Substitutions in an antibody Fv against a Legionella LprI-like protein

The target was a Legionella lysozyme inhibitor LprI-like N-terminal domain-containing protein, possibly a single domain of it (residues unprefixed): MKFYKTYFLVVFFSIATSLHAEKYQYNGNCKFIGNVENFKHCLDEELVLYDRELNDLYKSYFNNKPSKYLRKAETSWIKFKEDDCDYIAAEVNGGSYYDVIYKACLINKTKVRINDLKRSFFFFGWFKNIKK

The starting Fv, numbered sequentially along its heavy (H:) and light (L:) chains: VH: EVQLQQSGVELVRAGSSVKMSCKASGYTGTRYDMNWVKQRPGQGLEWIGYNYMGNGNTAYNEKFKGKTTLTVDKSSSTAYMQLRSLTSEDSAVYFCARSNRWTSPGAFDYWGQGTTLTVSS VL: DIQMTQIPSSLSASLGDRVSISCRASQDIYKKLNWYQQKPDGTIKLLIYFAKLLQSGVPSRFSGSGSGTDYSLTISNLEQEDIATYFCQQDVSKATTFGGGTKLEIK

Every structure and binding outcome described here was predicted by computation, not measured.

Round 1. H:p.Trp102Tyr changed a CDR-H3 tryptophan that packed against the target's Asp51, Lys81, Glu82 and Leu106 and hydrogen-bonded to Glu82. The predicted verdict was reduced binding, so the starting design remained the baseline. The variant could not be placed reliably on the target. Perhaps the smaller ring covered too little of the surface that the indole had spanned in this pose.

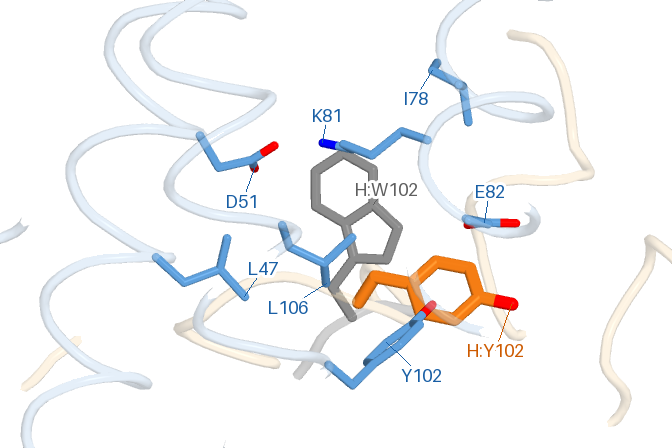
H:p.Trp102Tyr laid onto the earlier pose near Asp51, Lys81, Glu82 and Leu106, with the old side chain gray, the new one orange and target residues blue. In every panel, a dashed line is a polar contact in that particular model; the discussion ignores those that don't recur across predictions.

Round 2. H:p.Gly54Lys added a side chain at a CDR-H2 position that had no steady target contact. Computationally, this binder compared favorably with the baseline and replaced it. H:Lys54 formed a salt bridge with Asp86, and the pose shifted: H:Arg31 traded its salt bridge with Asp51 for ones with Glu82 and Asp86, while H:Trp102 left Asp51 and Lys81. The long, positive side chain probably drew the heavy chain toward this acidic patch.

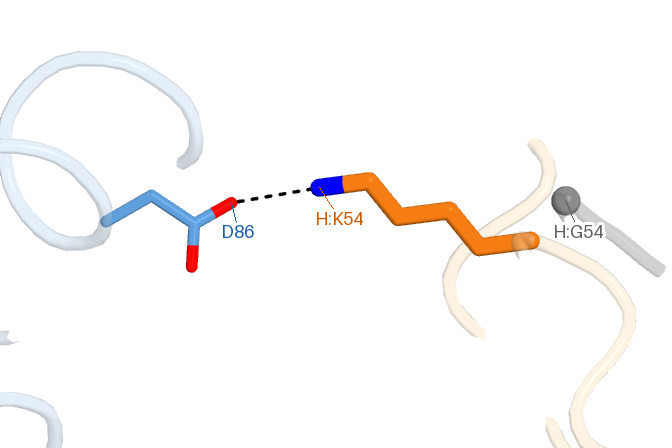
H:p.Gly54Lys beside Asp86, with the old binder laid onto the new pose.

Round 3. H:p.Tyr27Asn came together with L:p.Tyr49Asp. H:Tyr27, in CDR-H1, had no stable partner on the target, whereas the framework residue L:Tyr49 lay against Val48 and hydrogen-bonded to Arg52. According to the model, the pair greatly decreased binding, and it was dropped. No dependable pose emerged. Aspartate would cover Val48 poorly, but losing H:Tyr27 could also have unsettled its loop.

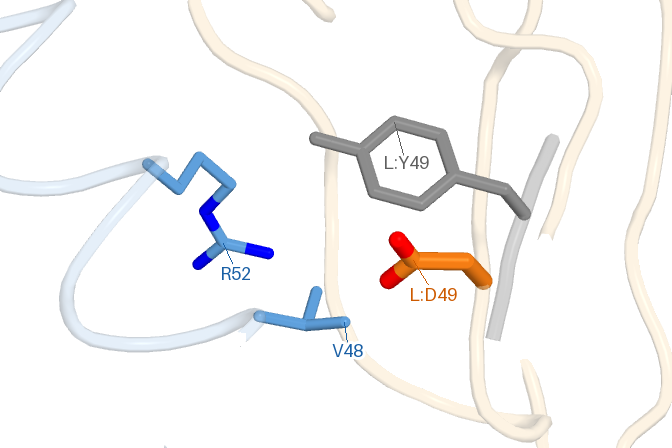
L:p.Tyr49Asp with the target's Val48 and Arg52.

Round 4. L:p.Lys32Tyr was combined with L:p.Tyr49Gln. The CDR-L1 lysine hydrogen-bonded to His41 and both packed and formed a salt bridge with Asp44, while L:Tyr49 held Val48 and Arg52. Against the baseline, predicted binding was far weaker, and neither substitution was kept. The complex was too uncertain to read. A charge pair and an aromatic contact had been removed at once, and either loss could have mattered.

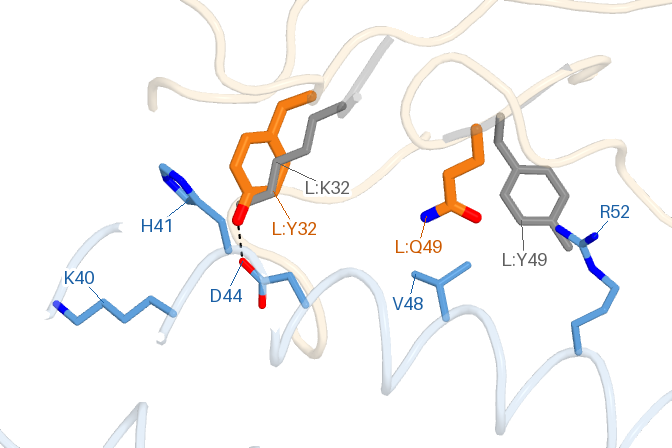
L:p.Lys32Tyr and L:p.Tyr49Gln among Lys40, His41, Asp44, Val48 and Arg52.

Round 5. L:p.Leu53Val shortened a CDR-L2 side chain that rested on Leu49. The computed verdict was reduced binding, and leucine stayed. Valine only grazed Val48 and Arg52, and two hydrogen bonds disappeared, from L:Tyr49 to Arg52 and from L:Ser56 to Lys59. Leucine's extra reach seemed to seat this whole edge of the light chain.

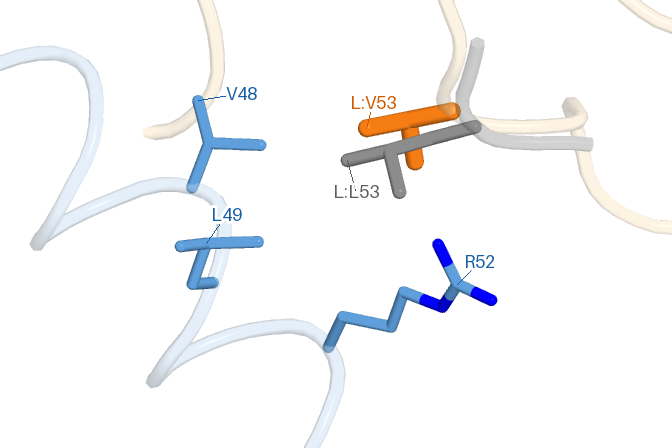
L:p.Leu53Val near Val48, Leu49 and Arg52.

Round 6. L:p.Tyr30Asp replaced the CDR-L1 ring that packed against His41. In the calculation, this binder compared very unfavorably with the baseline and was set aside. It found no well-defined position on the target. Aspartate offered little surface for the histidine, and it may also have been repelled by Asp44 and Glu45, about a helical turn away.

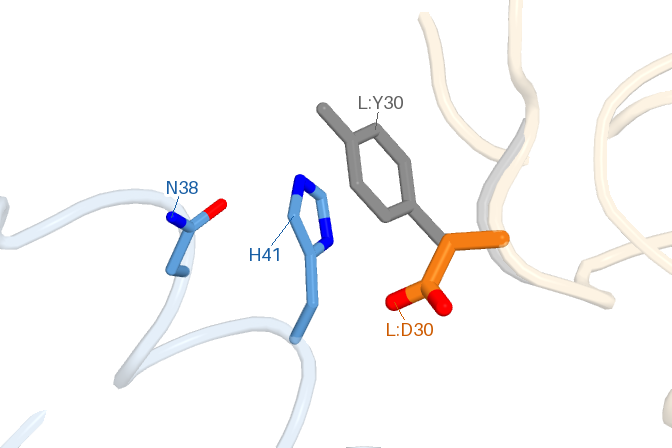
L:p.Tyr30Asp laid onto the earlier pose, with Asn38 and His41.

Round 7. H:p.Thr103Asp was paired with L:p.Leu53Ile. The CDR-H3 threonine brushed Leu47, Asp51, Lys81 and Leu106, and L:Leu53 sat on Leu49. The model indicated a large decrease in binding, so the baseline stood. Without a credible pose, the cause remained open. A carboxylate would be uncomfortable between leucines and Asp51, while isoleucine, branched at the beta carbon like valine, may have fitted Leu49 badly.

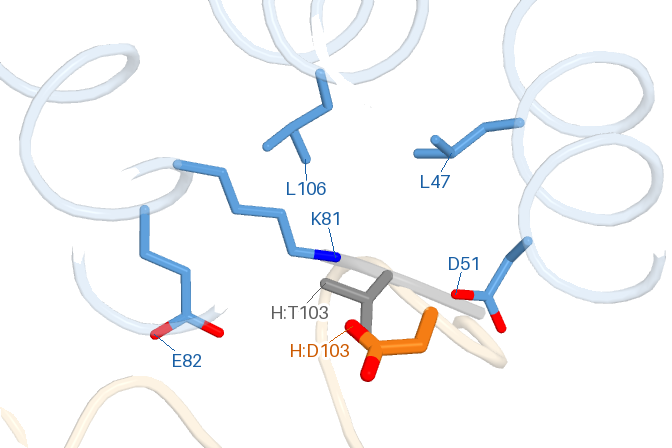
H:p.Thr103Asp amid Leu47, Asp51, Lys81, Glu82 and Leu106.

Round 8. H:p.Trp102His accompanied L:p.Tyr30Ser. In the baseline's pose, H:Trp102 lay against the target's Asp99 and Tyr102, and L:Tyr30 against His41. Relative to the baseline, the pair was predicted to be much weaker and was discarded. The Fv could not be positioned with confidence. Both substitutions shrank an aromatic contact, which plausibly cost packing, although their shares could not be separated.

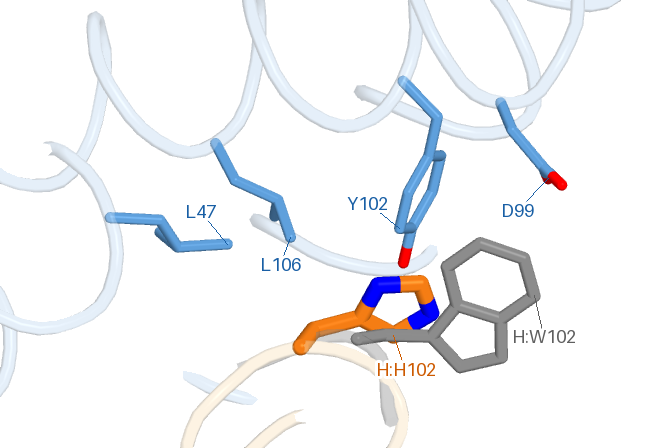
H:p.Trp102His with the target's Leu47, Asp99, Tyr102 and Leu106.

Round 9. L:p.Lys32Tyr was tested alone, again replacing the lysine that engaged His41 and Asp44. The predicted verdict was sharply reduced binding, and lysine was retained. No trustworthy pose was found. This substitution was therefore sufficient for a loss like that of round 4, probably because a bulky, neutral ring could not replace a flexible cation against Asp44.

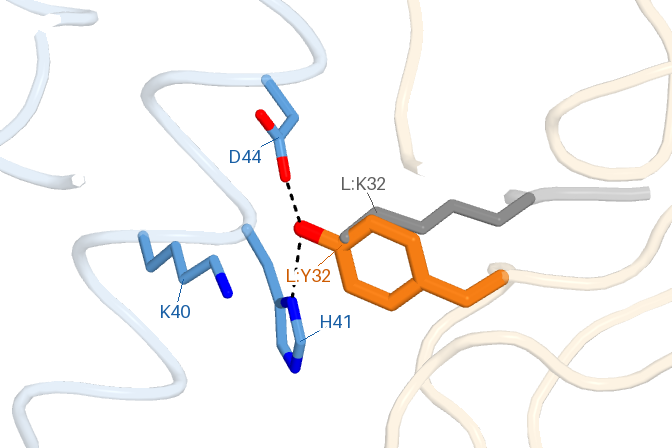
L:p.Lys32Tyr near Lys40, His41 and Asp44.

Round 10. H:p.Gly29Phe and H:p.Arg31Phe both altered CDR-H1. The glycine made no lasting target contact, while the arginine packed on Glu82 and formed salt bridges with Glu82 and Asp86. Computationally, the double variant bound better than the baseline, and both substitutions were carried forward. H:Phe31 packed against Thr75 and Ile78, whereas H:Phe29 stayed off the target. H:Arg101 regained a salt bridge with Glu82, and H:Lys54 added packing on Glu82 and a hydrogen bond to the target's Tyr102. H:Trp102 lost that tyrosine, and H:Pro105 lost Val48. The Fv had apparently gained a hydrophobic contact while other cations served the acidic patch, but H:Phe29 might also have helped by shaping the loop.

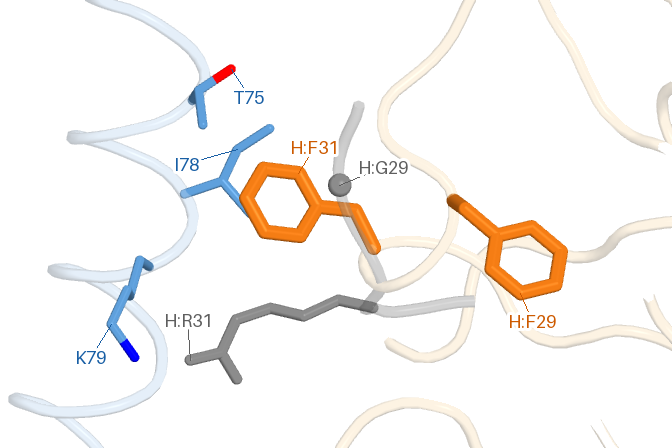
H:p.Arg31Phe and H:p.Gly29Phe with Thr75, Ile78 and Lys79, the old binder laid onto the new pose.

Round 11. L:p.Lys31Tyr replaced the CDR-L1 lysine that formed a salt bridge with Glu45. According to the model, it decreased binding greatly, and it was not adopted. The variant's placement was unreliable. The missing charge may have contributed, as may the difficulty of fitting a rigid ring beside the target's helix.

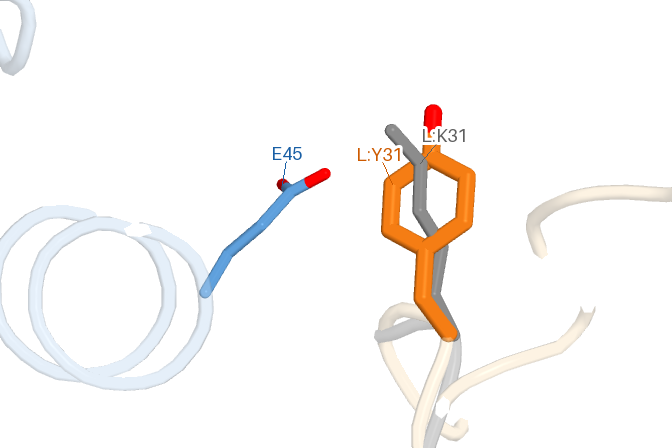
L:p.Lys31Tyr laid onto the earlier pose beside Glu45.

Round 12. L:p.Val92Asn changed a CDR-L3 residue that made only glancing contact with His41. Against the baseline, predicted binding was stronger, and this variant became the new baseline. Asparagine touched His41 just as lightly, so the contacts did not explain the gain.

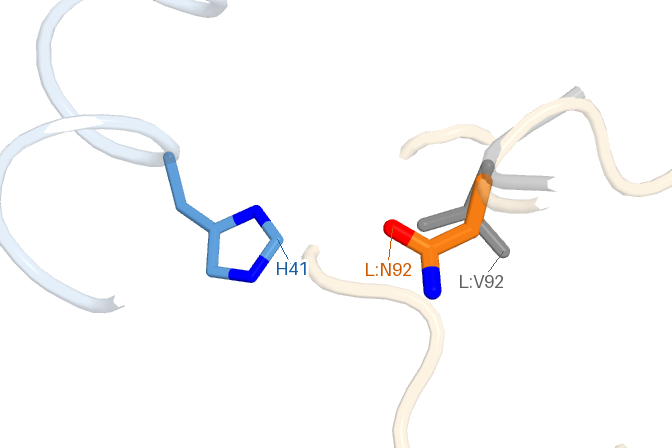
L:p.Val92Asn beside His41.

Round 13. H:p.Trp102Tyr was tried on the current baseline, where the tryptophan packed against Leu47 and Lys81. The computed verdict was essentially unchanged binding, and tryptophan stayed. Tyrosine kept both contacts, added Leu106 and hydrogen-bonded to Lys81. The contrast with round 1 suggested that the ring size needed here depended on the pose and the surrounding residues.

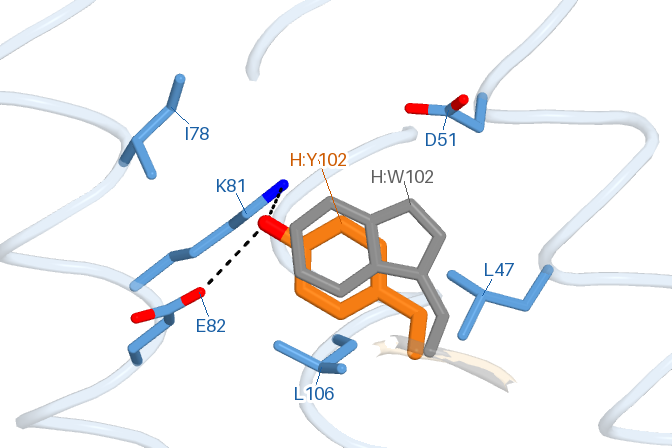
H:p.Trp102Tyr among Leu47, Asp51, Ile78, Lys81, Glu82 and Leu106.

Round 14. H:p.Thr28Ile was made along with L:p.Lys31Asn. The CDR-H1 threonine skimmed Thr75, and the lysine paired with Glu45. In the calculation, this binder performed comparably to the baseline, which was kept. H:Ile28 packed on Thr75, while L:Asn31 made no persistent contact. A gain may have offset a loss, or both effects may have been small. Either way, the Glu45 salt bridge was dispensable here, which pointed toward tyrosine's bulk as part of the trouble in round 11.

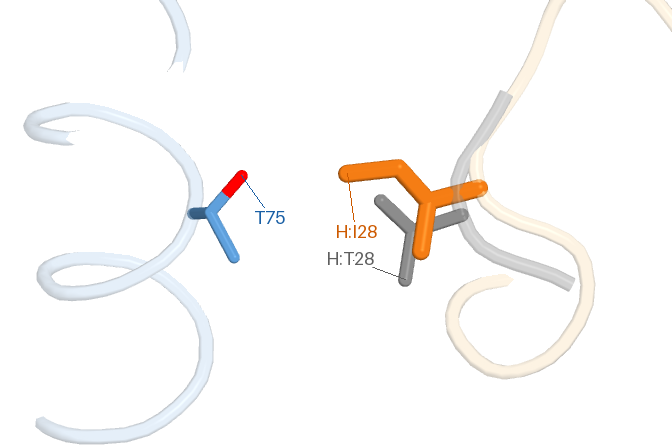
H:p.Thr28Ile next to Thr75.

Round 15. H:p.Phe31Arg restored the original arginine, together with L:p.Tyr49Trp. H:Phe31 had covered Thr75 and Ile78, and L:Tyr49 had packed on Val48 and hydrogen-bonded to Arg52. The model showed a large decrease in binding, and both substitutions were rejected. Arginine kept only Ile78 and recovered none of its earlier salt bridges, while tryptophan kept Val48 but lost the bond to Arg52. Either loss could have been responsible, and a new hydrogen bond from H:Trp102 to Glu82 did not compensate.

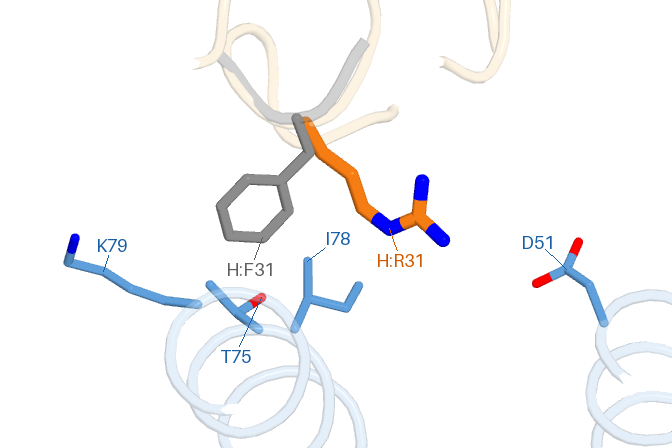
H:p.Phe31Arg with Asp51, Thr75, Ile78 and Lys79.

Round 16. H:p.Asn100Lys changed a CDR-H3 residue that lay at the margin of contact with Asp51. Compared with the baseline, predicted binding was about equivalent, so asparagine remained. The lysine did form a salt bridge with Asp51. The cost of desolvating the two charges and ordering a long side chain may have canceled the benefit.

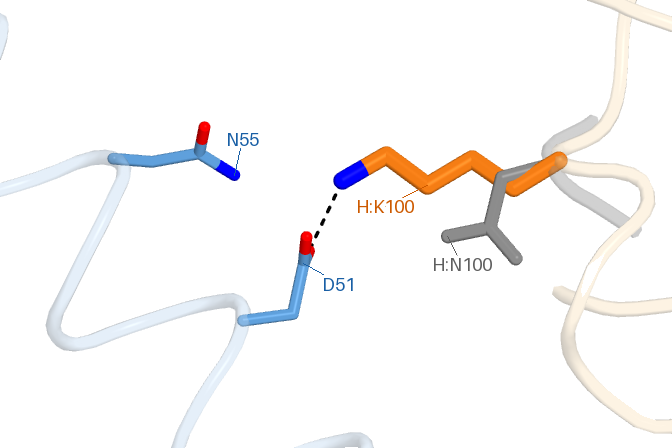
H:p.Asn100Lys near Asp51 and Asn55.

The best design overall was the baseline from round 12, carrying H:p.Gly29Phe, H:p.Arg31Phe, H:p.Gly54Lys and L:p.Val92Asn. It was predicted to bind far better than the starting Fv, with moderate confidence in the modeled interface.

Its sequence was: VH: EVQLQQSGVELVRAGSSVKMSCKASGYTFTFYDMNWVKQRPGQGLEWIGYNYMKNGNTAYNEKFKGKTTLTVDKSSSTAYMQLRSLTSEDSAVYFCARSNRWTSPGAFDYWGQGTTLTVSS VL: DIQMTQIPSSLSASLGDRVSISCRASQDIYKKLNWYQQKPDGTIKLLIYFAKLLQSGVPSRFSGSGSGTDYSLTISNLEQEDIATYFCQQDNSKATTFGGGTKLEIK

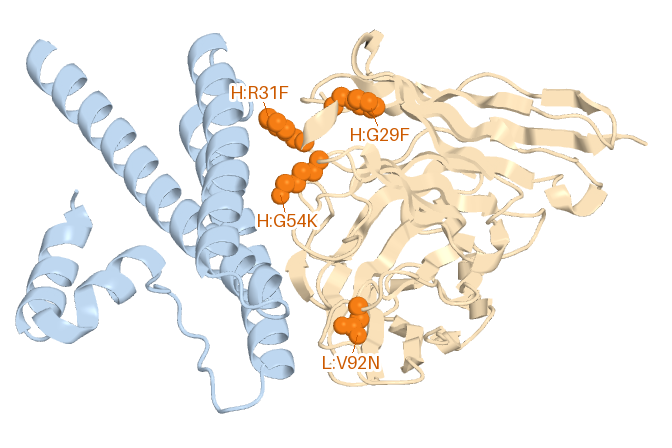
The whole final complex, with the target pale blue, the binder pale orange and the side chains that differ from the start as orange spheres.

The predictions favored a binder that met this target's helical surface with well-placed cations and with rings or aliphatic side chains between them. On the heavy chain, that meant lysine at H:54 for Asp86 and the target's Tyr102, arginine at H:101 for Glu82, and a large aromatic at H:102 against Leu47 and Lys81, where tyrosine matched tryptophan only in the later background. Phenylalanine at H:31, covering Thr75 and Ile78, was favored together with phenylalanine at H:29.

On the light chain, the predictions favored tyrosine at L:30 against His41, lysine at L:32 for His41 and Asp44, and leucine at L:53 against Leu49. L:Tyr49 held Val48 and Arg52, although it was never varied alone, and the untested L:Phe50 covered Glu45 and Val48. Asparagine was preferred to valine at L:92, for no visible reason.

The models argued against tyrosine in place of either CDR-L1 lysine and against shortening L:Leu53. Every variant that introduced an aspartate also fared much worse, though only the one at L:30 was tested alone. Not every charge pair counted: the bridge to Glu45 could be lost when H:Ile28 came with it, and adding one to Asp51 brought no predicted gain.